# A minibinder against a DUF177 domain-containing protein

The target was a DUF177 domain-containing protein from a Bacteroidota bacterium.

Target sequence: MDKLSKYSIPFAGLSVGNHHFNFSIEDAFFENFEFSEIQKANIVVNIEFQKQSAMFILLFEISGTVNIVCDRCLDNFDFPIQGNYKLIVKFGDNQFEETDEILIIPEKEHQVNISQYIYEYIHLCLPLQRIHPENEAGESECNPDVLEKLNKHKNLRNPEEPIDERWNALKNIKLN

Starting binder sequence: SSEMAEAIYAYFMSILKTLVSNIQDRRRPRKQREEFFENFKRASRLTLELAADYFGPGYYPHFAIFALRLDRLARRAMQ

The two are predicted to dock like this:
Amino acid sequence: MDKLSKYSIPFAGLSVGNHHFNFSIEDAFFENFEFSEIQKANIVVNIEFQKQSAMFILLFEISGTVNIVCDRCLDNFDFPIQGNYKLIVKFGDNQFEETDEILIIPEKEHQVNISQYIYEYIHLCLPLQRIHPENEAGESECNPDVLEKLNKHKNLRNPEEPIDERWNALKNIKLN
Amino acid sequence: SSEMAEAIYAYFMSILKTLVSNIQDRRRPRKQREEFFENFKRASRLTLELAADYFGPGYYPHFAIFALRLDRLARRAMQ
Repeated sequence: MDKLSKYSIPFAGLSVGNHHFNFSIEDAFFENFEFSEIQKANIVVNIEFQKQSAMFILLFEISGTVNIVCDRCLDNFDFPIQGNYKLIVKFGDNQFEETDEILIIPEKEHQVNISQYIYEYIHLCLPLQRIHPENEAGESECNPDVLEKLNKHKNLRNPEEPIDERWNALKNIKLN
Repeated sequence: SSEMAEAIYAYFMSILKTLVSNIQDRRRPRKQREEFFENFKRASRLTLELAADYFGPGYYPHFAIFALRLDRLARRAMQ
């Protein structure tokens, strides 16, 4: 069962030039991604698909809302997102040339599934710090009871914690 | 502090990128690249666990997305 197959672009029948695709991304989309931080969203993804003789250029425009956990108060809230991203698709059999912006697909392929890129780009639309905005009066929209508790218990410390063996395990992994 | 988080982020990314680079190195025997891939899977798990515990919430999602992208590159290189 492949609930993500509807996020495929069937490019083989397209003429050279620009084409447009539109996807609605809601809660069910995220159910297909294990451990997704996002469970509730209302997002529109518009894609300008530029078919060229040797490659495809996909320009993603992402807008909507994502329900996320506030990094300060830990309550959920709806956060507006907007972002633009570019993916280049080339034909080839040398997947070693792939990058985070370049996808290599076999020449025999007639479609490309973009669900993984949509998922990743949505996360990239989120800022590094995700907290409730201030209202127009400059006041935090965070739960005031949580803010009060945080002020009383901030700055936990501290360098004398027991050794976390995961750091040593990581250091011992042979990289070369 | 944010300086420490940035340093740890860069350290984790350096580890993962080095492993992916070695997995993608066609000059290496496949058996060696398979060992790097096993090491990448262990490093990816450890860095994600540490990131979840040690990063502020703002750094974890960005790290997780880049780690996911590197995982995809590594898996495709082993096909």

All structures and outcomes were computed rather than measured, with each effect drawn from a comparison of predicted interfaces.

## Around the target's Trp167 and Glu37

The first mutant, L50F with F66M, ranked far worse than its parent, the starting design. Binder Leu50, in helix 2, had rested against the target's Arg166 and Trp167, while Phe66, in helix 3, only grazed target Asp100. No reliable pose emerged, and neither change could be blamed alone.

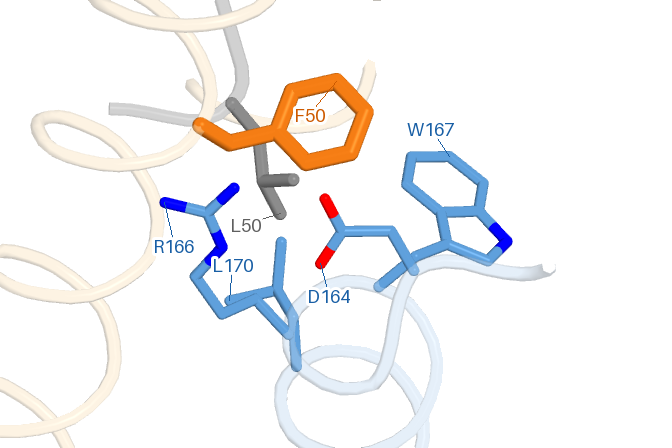
L50F beside target Asp164, Arg166, Trp167 and Leu170, with the old side chain gray, the new one orange and target residues blue. In every panel, a dashed line is a polar contact in that particular model; the discussion ignores those that don't recur across predictions.

P61I improved predicted binding and became the parent. In helix 3, proline had only brushed the target's Glu37 and Arg130, whereas isoleucine packed against Glu37. Elsewhere, binder Tyr54 settled against target Asp164, and binder Tyr59 gained a backbone hydrogen bond with target Leu128. Replacing proline, which lacks a backbone NH, may have helped the helix sit better.

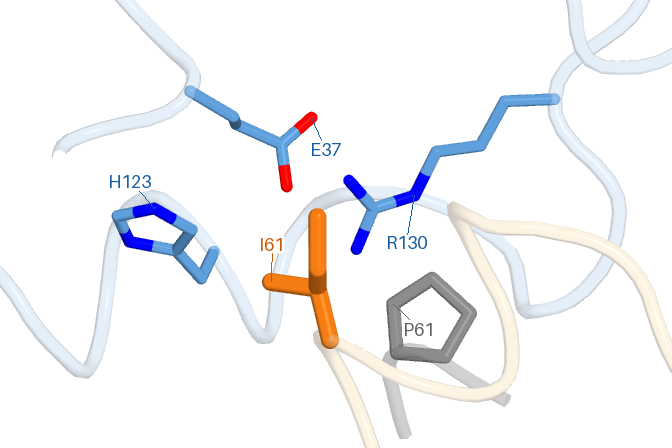
P61I with target Glu37, His123 and Arg130.

Y54I with I61V brought a large predicted loss. Binder Tyr54, in helix 2, had both packed against and hydrogen-bonded to target Asp164 and Trp167. Isoleucine has no ring or hydroxyl for that job, and valine shortened the side chain facing Glu37. Either could have mattered, but the pose was too uncertain to tell.

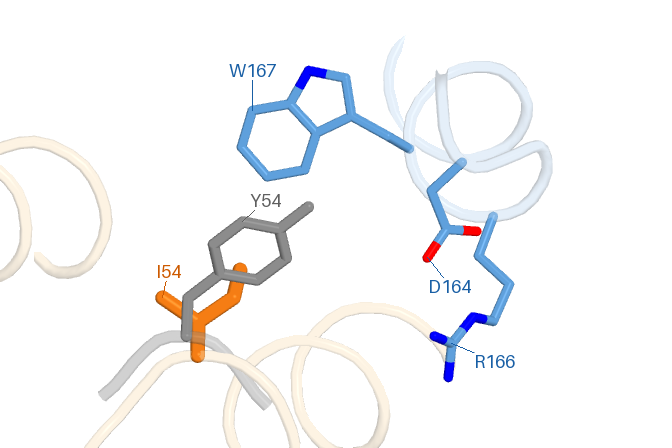
Y54I with target Asp164, Arg166 and Trp167.

## Along the target's C-terminal stretch

The mutant carrying F36I and E49K was expected to be a much weaker binder. In helix 2, Phe36 had covered the target's Leu175 and Asn176, and Glu49 had formed a salt bridge with its Arg166. The changes removed a broad ring and put a positive charge near arginine, both plausible costs, though no dependable pose was found.

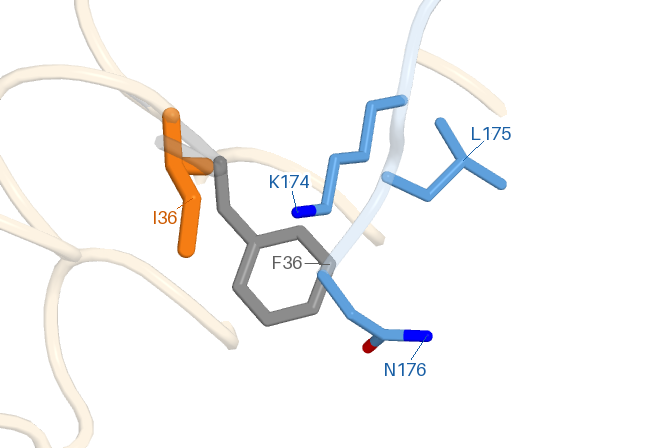
F36I with target Lys174, Leu175 and Asn176.

D53Y alone was predicted to destabilize the complex severely. Binder Asp53, also in helix 2, had made its own salt bridge to target Arg166, which a bulky, neutral tyrosine cannot form. The complex could no longer be modelled confidently, suggesting that this position needed the charge, the small size or both.

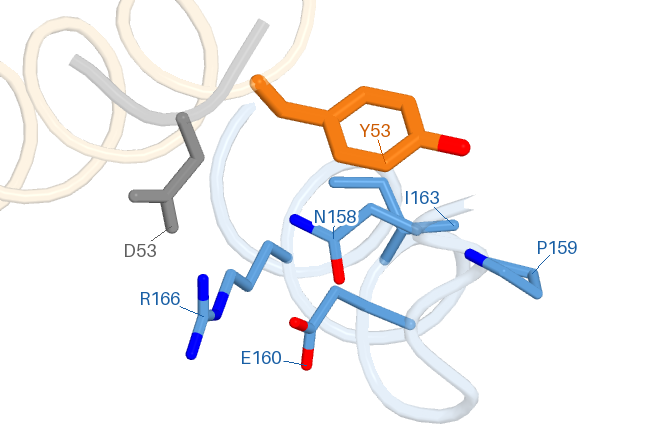
D53Y with target Asn158, Pro159, Glu160, Ile163 and Arg166.

Combining F36W, L50V and I61L sharply reduced predicted binding. The binder's side chains stayed hydrophobic but changed shape at three sites on the target: Leu175 and Asn176, Arg166 and Trp167, and Glu37. Hydrophobicity alone seemed insufficient, although without a trustworthy pose the misfit could not be located.

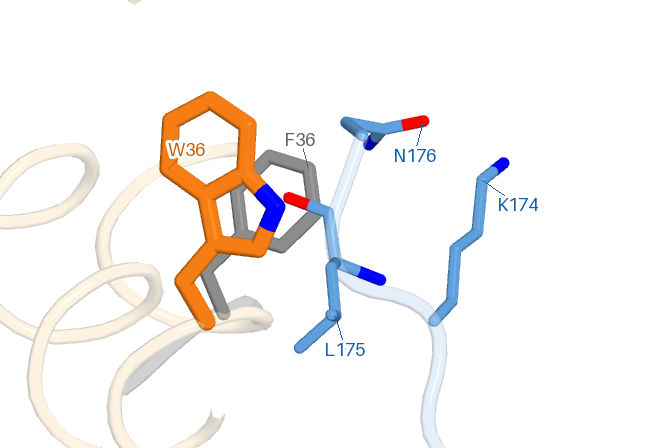
F36W with target Lys174, Leu175 and Asn176.

## Between the target's Leu170, Glu98 and Leu128

Y11I, Q24F and L73R together ranked far below the parent. In helix 1, Tyr11 had leaned on target Leu170, and Gln24 had hydrogen-bonded to the backbone of target Glu98, something a phenylalanine side chain cannot do. In helix 3, Leu73 had lain against target Glu98 and Thr99. The mutant had no credible pose to separate these effects.

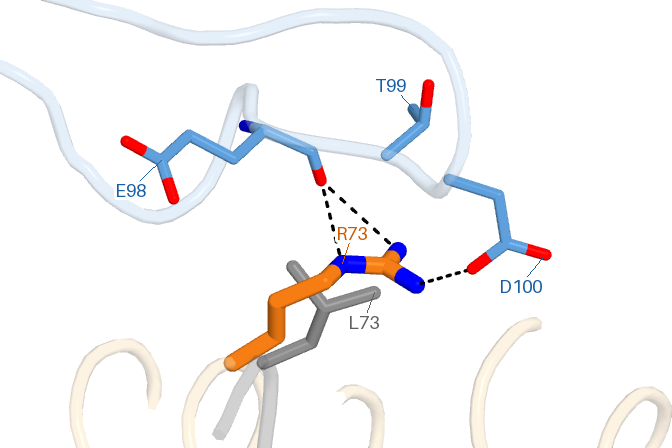
L73R with target Glu98, Thr99 and Asp100.

F12M with F66Q gave a predicted gain, and both were carried forward. Met12, in helix 1, kept the phenylalanine's packing on target Trp167 and Leu170, and Gln66 likewise stayed against target Leu124. Binder Arg76 gained a hydrogen bond to the backbone of target Ile104, while binder Glu49 lost its salt bridge and Tyr54 its packing on Asp164. These contacts did not clearly explain the gain.

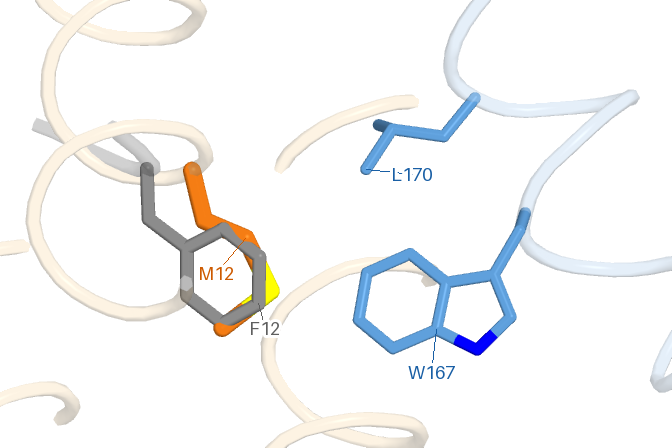
F12M with target Trp167 and Leu170.

Predicted binding fell steeply with L50F, Y59K and L73E, and the pose became uncertain. Besides enlarging the binder's Leu50 again, this mutant replaced Tyr59, which had packed on target Leu128 from helix 3. It also put a negative charge near the target's acidic Glu98 and Asp100. Any of the three could have contributed.

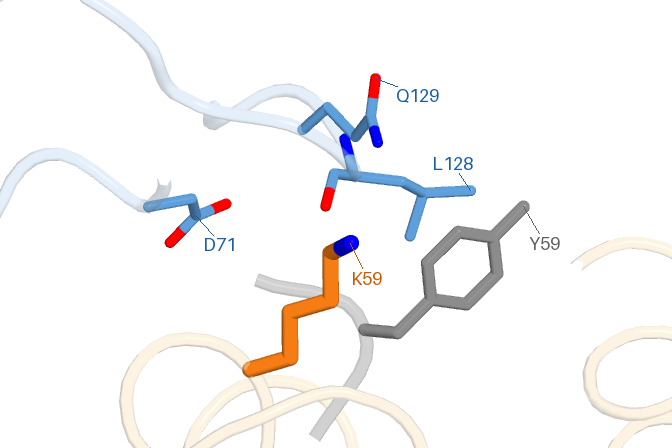
Y59K, laid onto the earlier design's pose, with target Asp71, Leu128 and Gln129.

## The target's acidic surface and its tail

The single change R76Q produced a large predicted loss. Near the end of helix 3, Arg76 had packed on target Gln95 and Glu98, formed a salt bridge with Glu98 and hydrogen-bonded to the Ile104 backbone. Glutamine hardly reached Gln95 and Glu98. The site apparently needed arginine's length and charge, and polarity was no substitute.

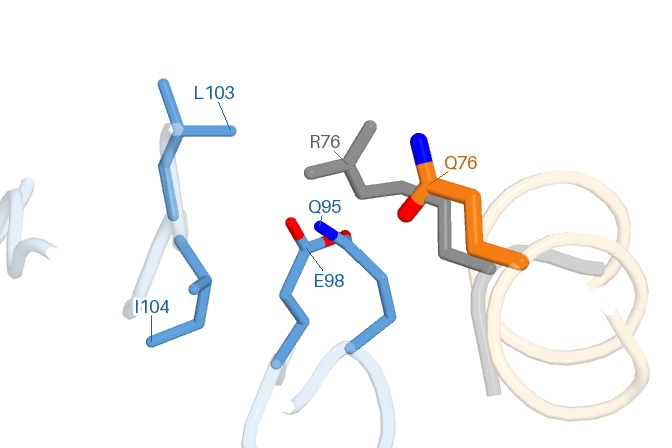
R76Q with target Gln95, Glu98, Leu103 and Ile104.

T18V with R72E was predicted to destabilize the complex markedly. In helix 1, valine skimmed target Leu175 and Asn176 just as threonine had. In helix 3, however, Arg72's salt bridge with target Glu120 gave way to a glutamate with no lasting contact. Binder Pro57 also left target Asp71, and Arg76 lost its bond to Ile104. The charge reversal was the likelier cause, though it was not tested alone.

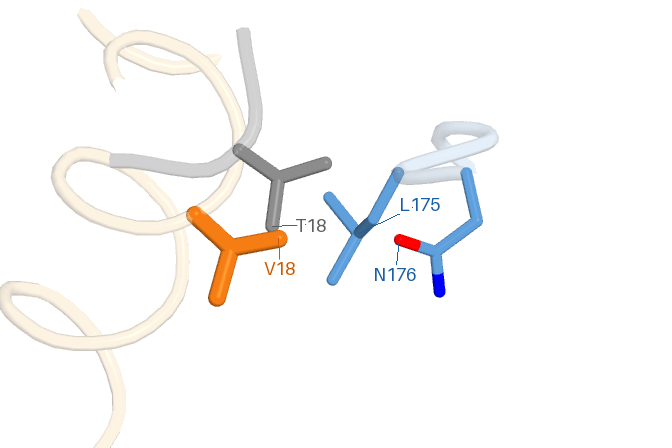
T18V with target Leu175 and Asn176.

The mutant with F55L, L68Q and L73R ranked better and became the parent. Position 55, in helix 2, had no persistent target contact with either residue, and position 68, in helix 3, still only grazed target Gln116 and Glu120. Arg73 kept leucine's packing on target Thr99 while adding a hydrogen bond to the Glu98 backbone and a salt bridge with Asp100. Binder Gln24 also came to rest on target Phe96. Arginine suited this acidic loop, but it was never tested alone, and it had appeared earlier in a much worse mutant with different companions.

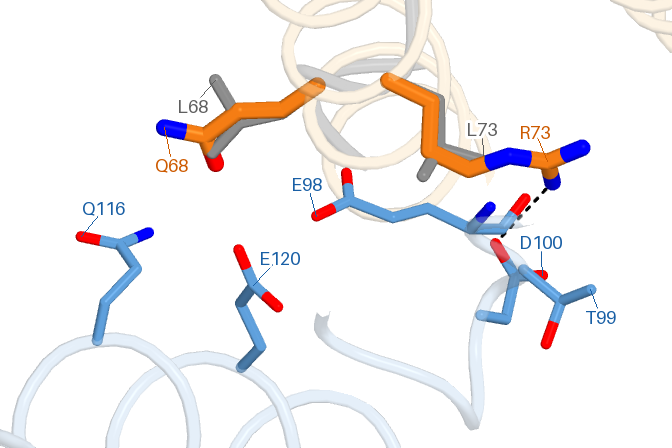
L73R and L68Q with target Glu98, Thr99, Asp100, Gln116 and Glu120.

## The target's Trp167 patch and Leu128 loop

L50W reduced predicted binding greatly. Tryptophan gave up leucine's contacts with target Arg166 and Trp167, instead packing on Pro162 and hydrogen-bonding to its backbone. Binder Met4, Ala5 and Ile8 also met Pro162, but Leu46 lost target Ala169, Thr47 lost Leu170, and Tyr54 lost its hydrogen bond to Trp167. The new contacts seemed to come at the expense of better ones. Since mutants with phenylalanine or valine here had also ranked far worse, leucine's particular shape probably mattered.

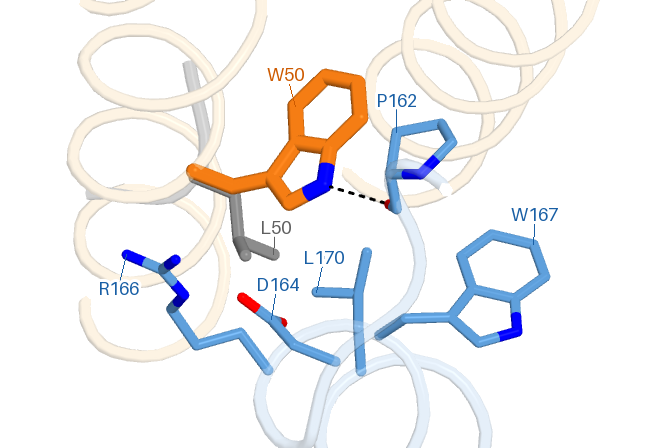
L50W with target Pro162, Asp164, Arg166, Trp167 and Leu170.

E49A, Y59L and I61V together were expected to make a far weaker binder. Alanine, like the glutamate it replaced, scarcely touched target Arg166, and valine packed on target Glu37 and now Arg130. Leu59 still lay against target Leu128, but the backbone hydrogen bond was gone. Tyrosine may have held the backbone in position, though these modest differences did not fully explain so large a loss.

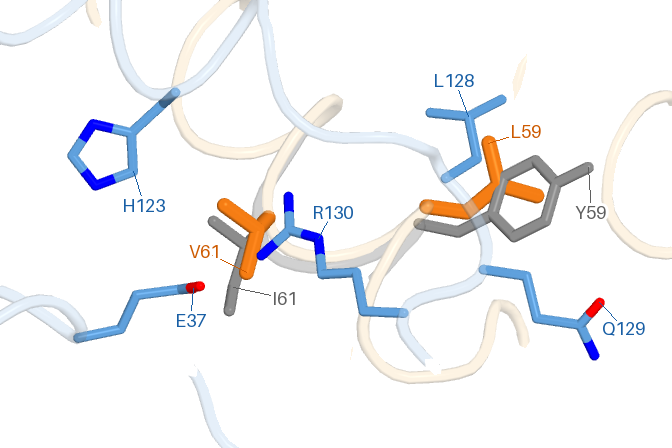
I61V and Y59L with target Glu37, His123, Leu128, Gln129 and Arg130.

With N22K, G58E and Y59E, the mutant ranked far worse. Asn22, in helix 1, had hydrogen-bonded to target Asn176 and the Leu175 backbone, and lysine only brushed them. Binder Gly58 had grazed target Asp71, Leu128 and Arg130, and Tyr59 had held Leu128, but neither glutamate kept a steady contact. The pose shifted, parting binder Ile15, Arg33 and Pro57 from target Leu175, Phe96 and Asp71, respectively.

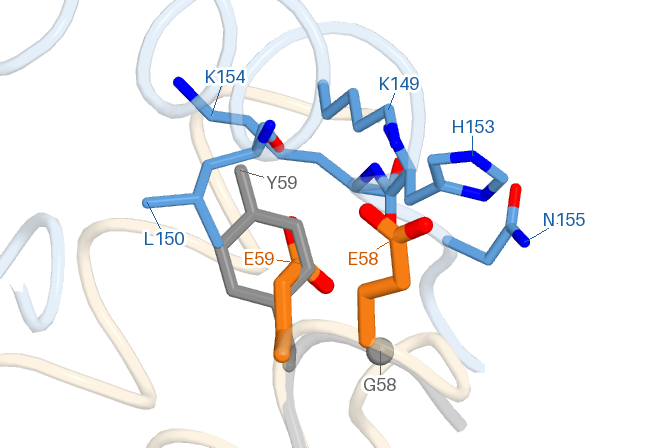
G58E and Y59E, with the old binder laid onto the new pose, beside target Lys149, Leu150, His153, Lys154 and Asn155.

## The interface as a whole

The best design carried F12M, F55L, P61I, F66Q, L68Q and L73R. It ranked far above the start, with a confidently predicted interface.

Final binder sequence: SSEMAEAIYAYMMSILKTLVSNIQDRRRPRKQREEFFENFKRASRLTLELAADYLGPGYYIHFAIQAQRLDRRARRAMQ

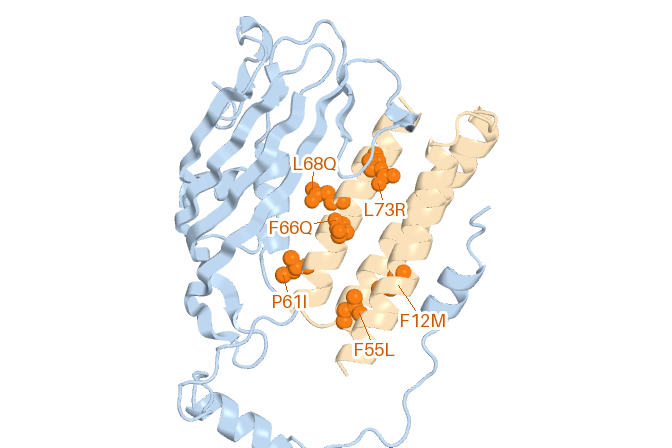
The final complex, with the target pale blue, the binder pale orange and side chains that differ from the start as orange spheres.

The predictions favored close-fitting, largely hydrophobic side chains along the target's Trp167, Leu170 and Leu175, supplied by binder Ile8, Met12, Ile15, Phe36, Leu46 and especially Leu50. Beside them, binder Asp53 paired with Arg166, while Tyr54 and Asn22 provided hydrogen bonds.

On helix 3, they favored arginines at 69, 72, 73 and 76 facing the target's Glu98, Asp100 and Glu120, with Tyr59 against Leu128 and Ile61 against Glu37. The clearest things to avoid, by prediction, were tryptophan at 50, tyrosine at 53 and glutamine at 76. Mutants with several changes also argued, less directly, against replacing Phe36 or Tyr59 and against acidic residues at 72 or 73.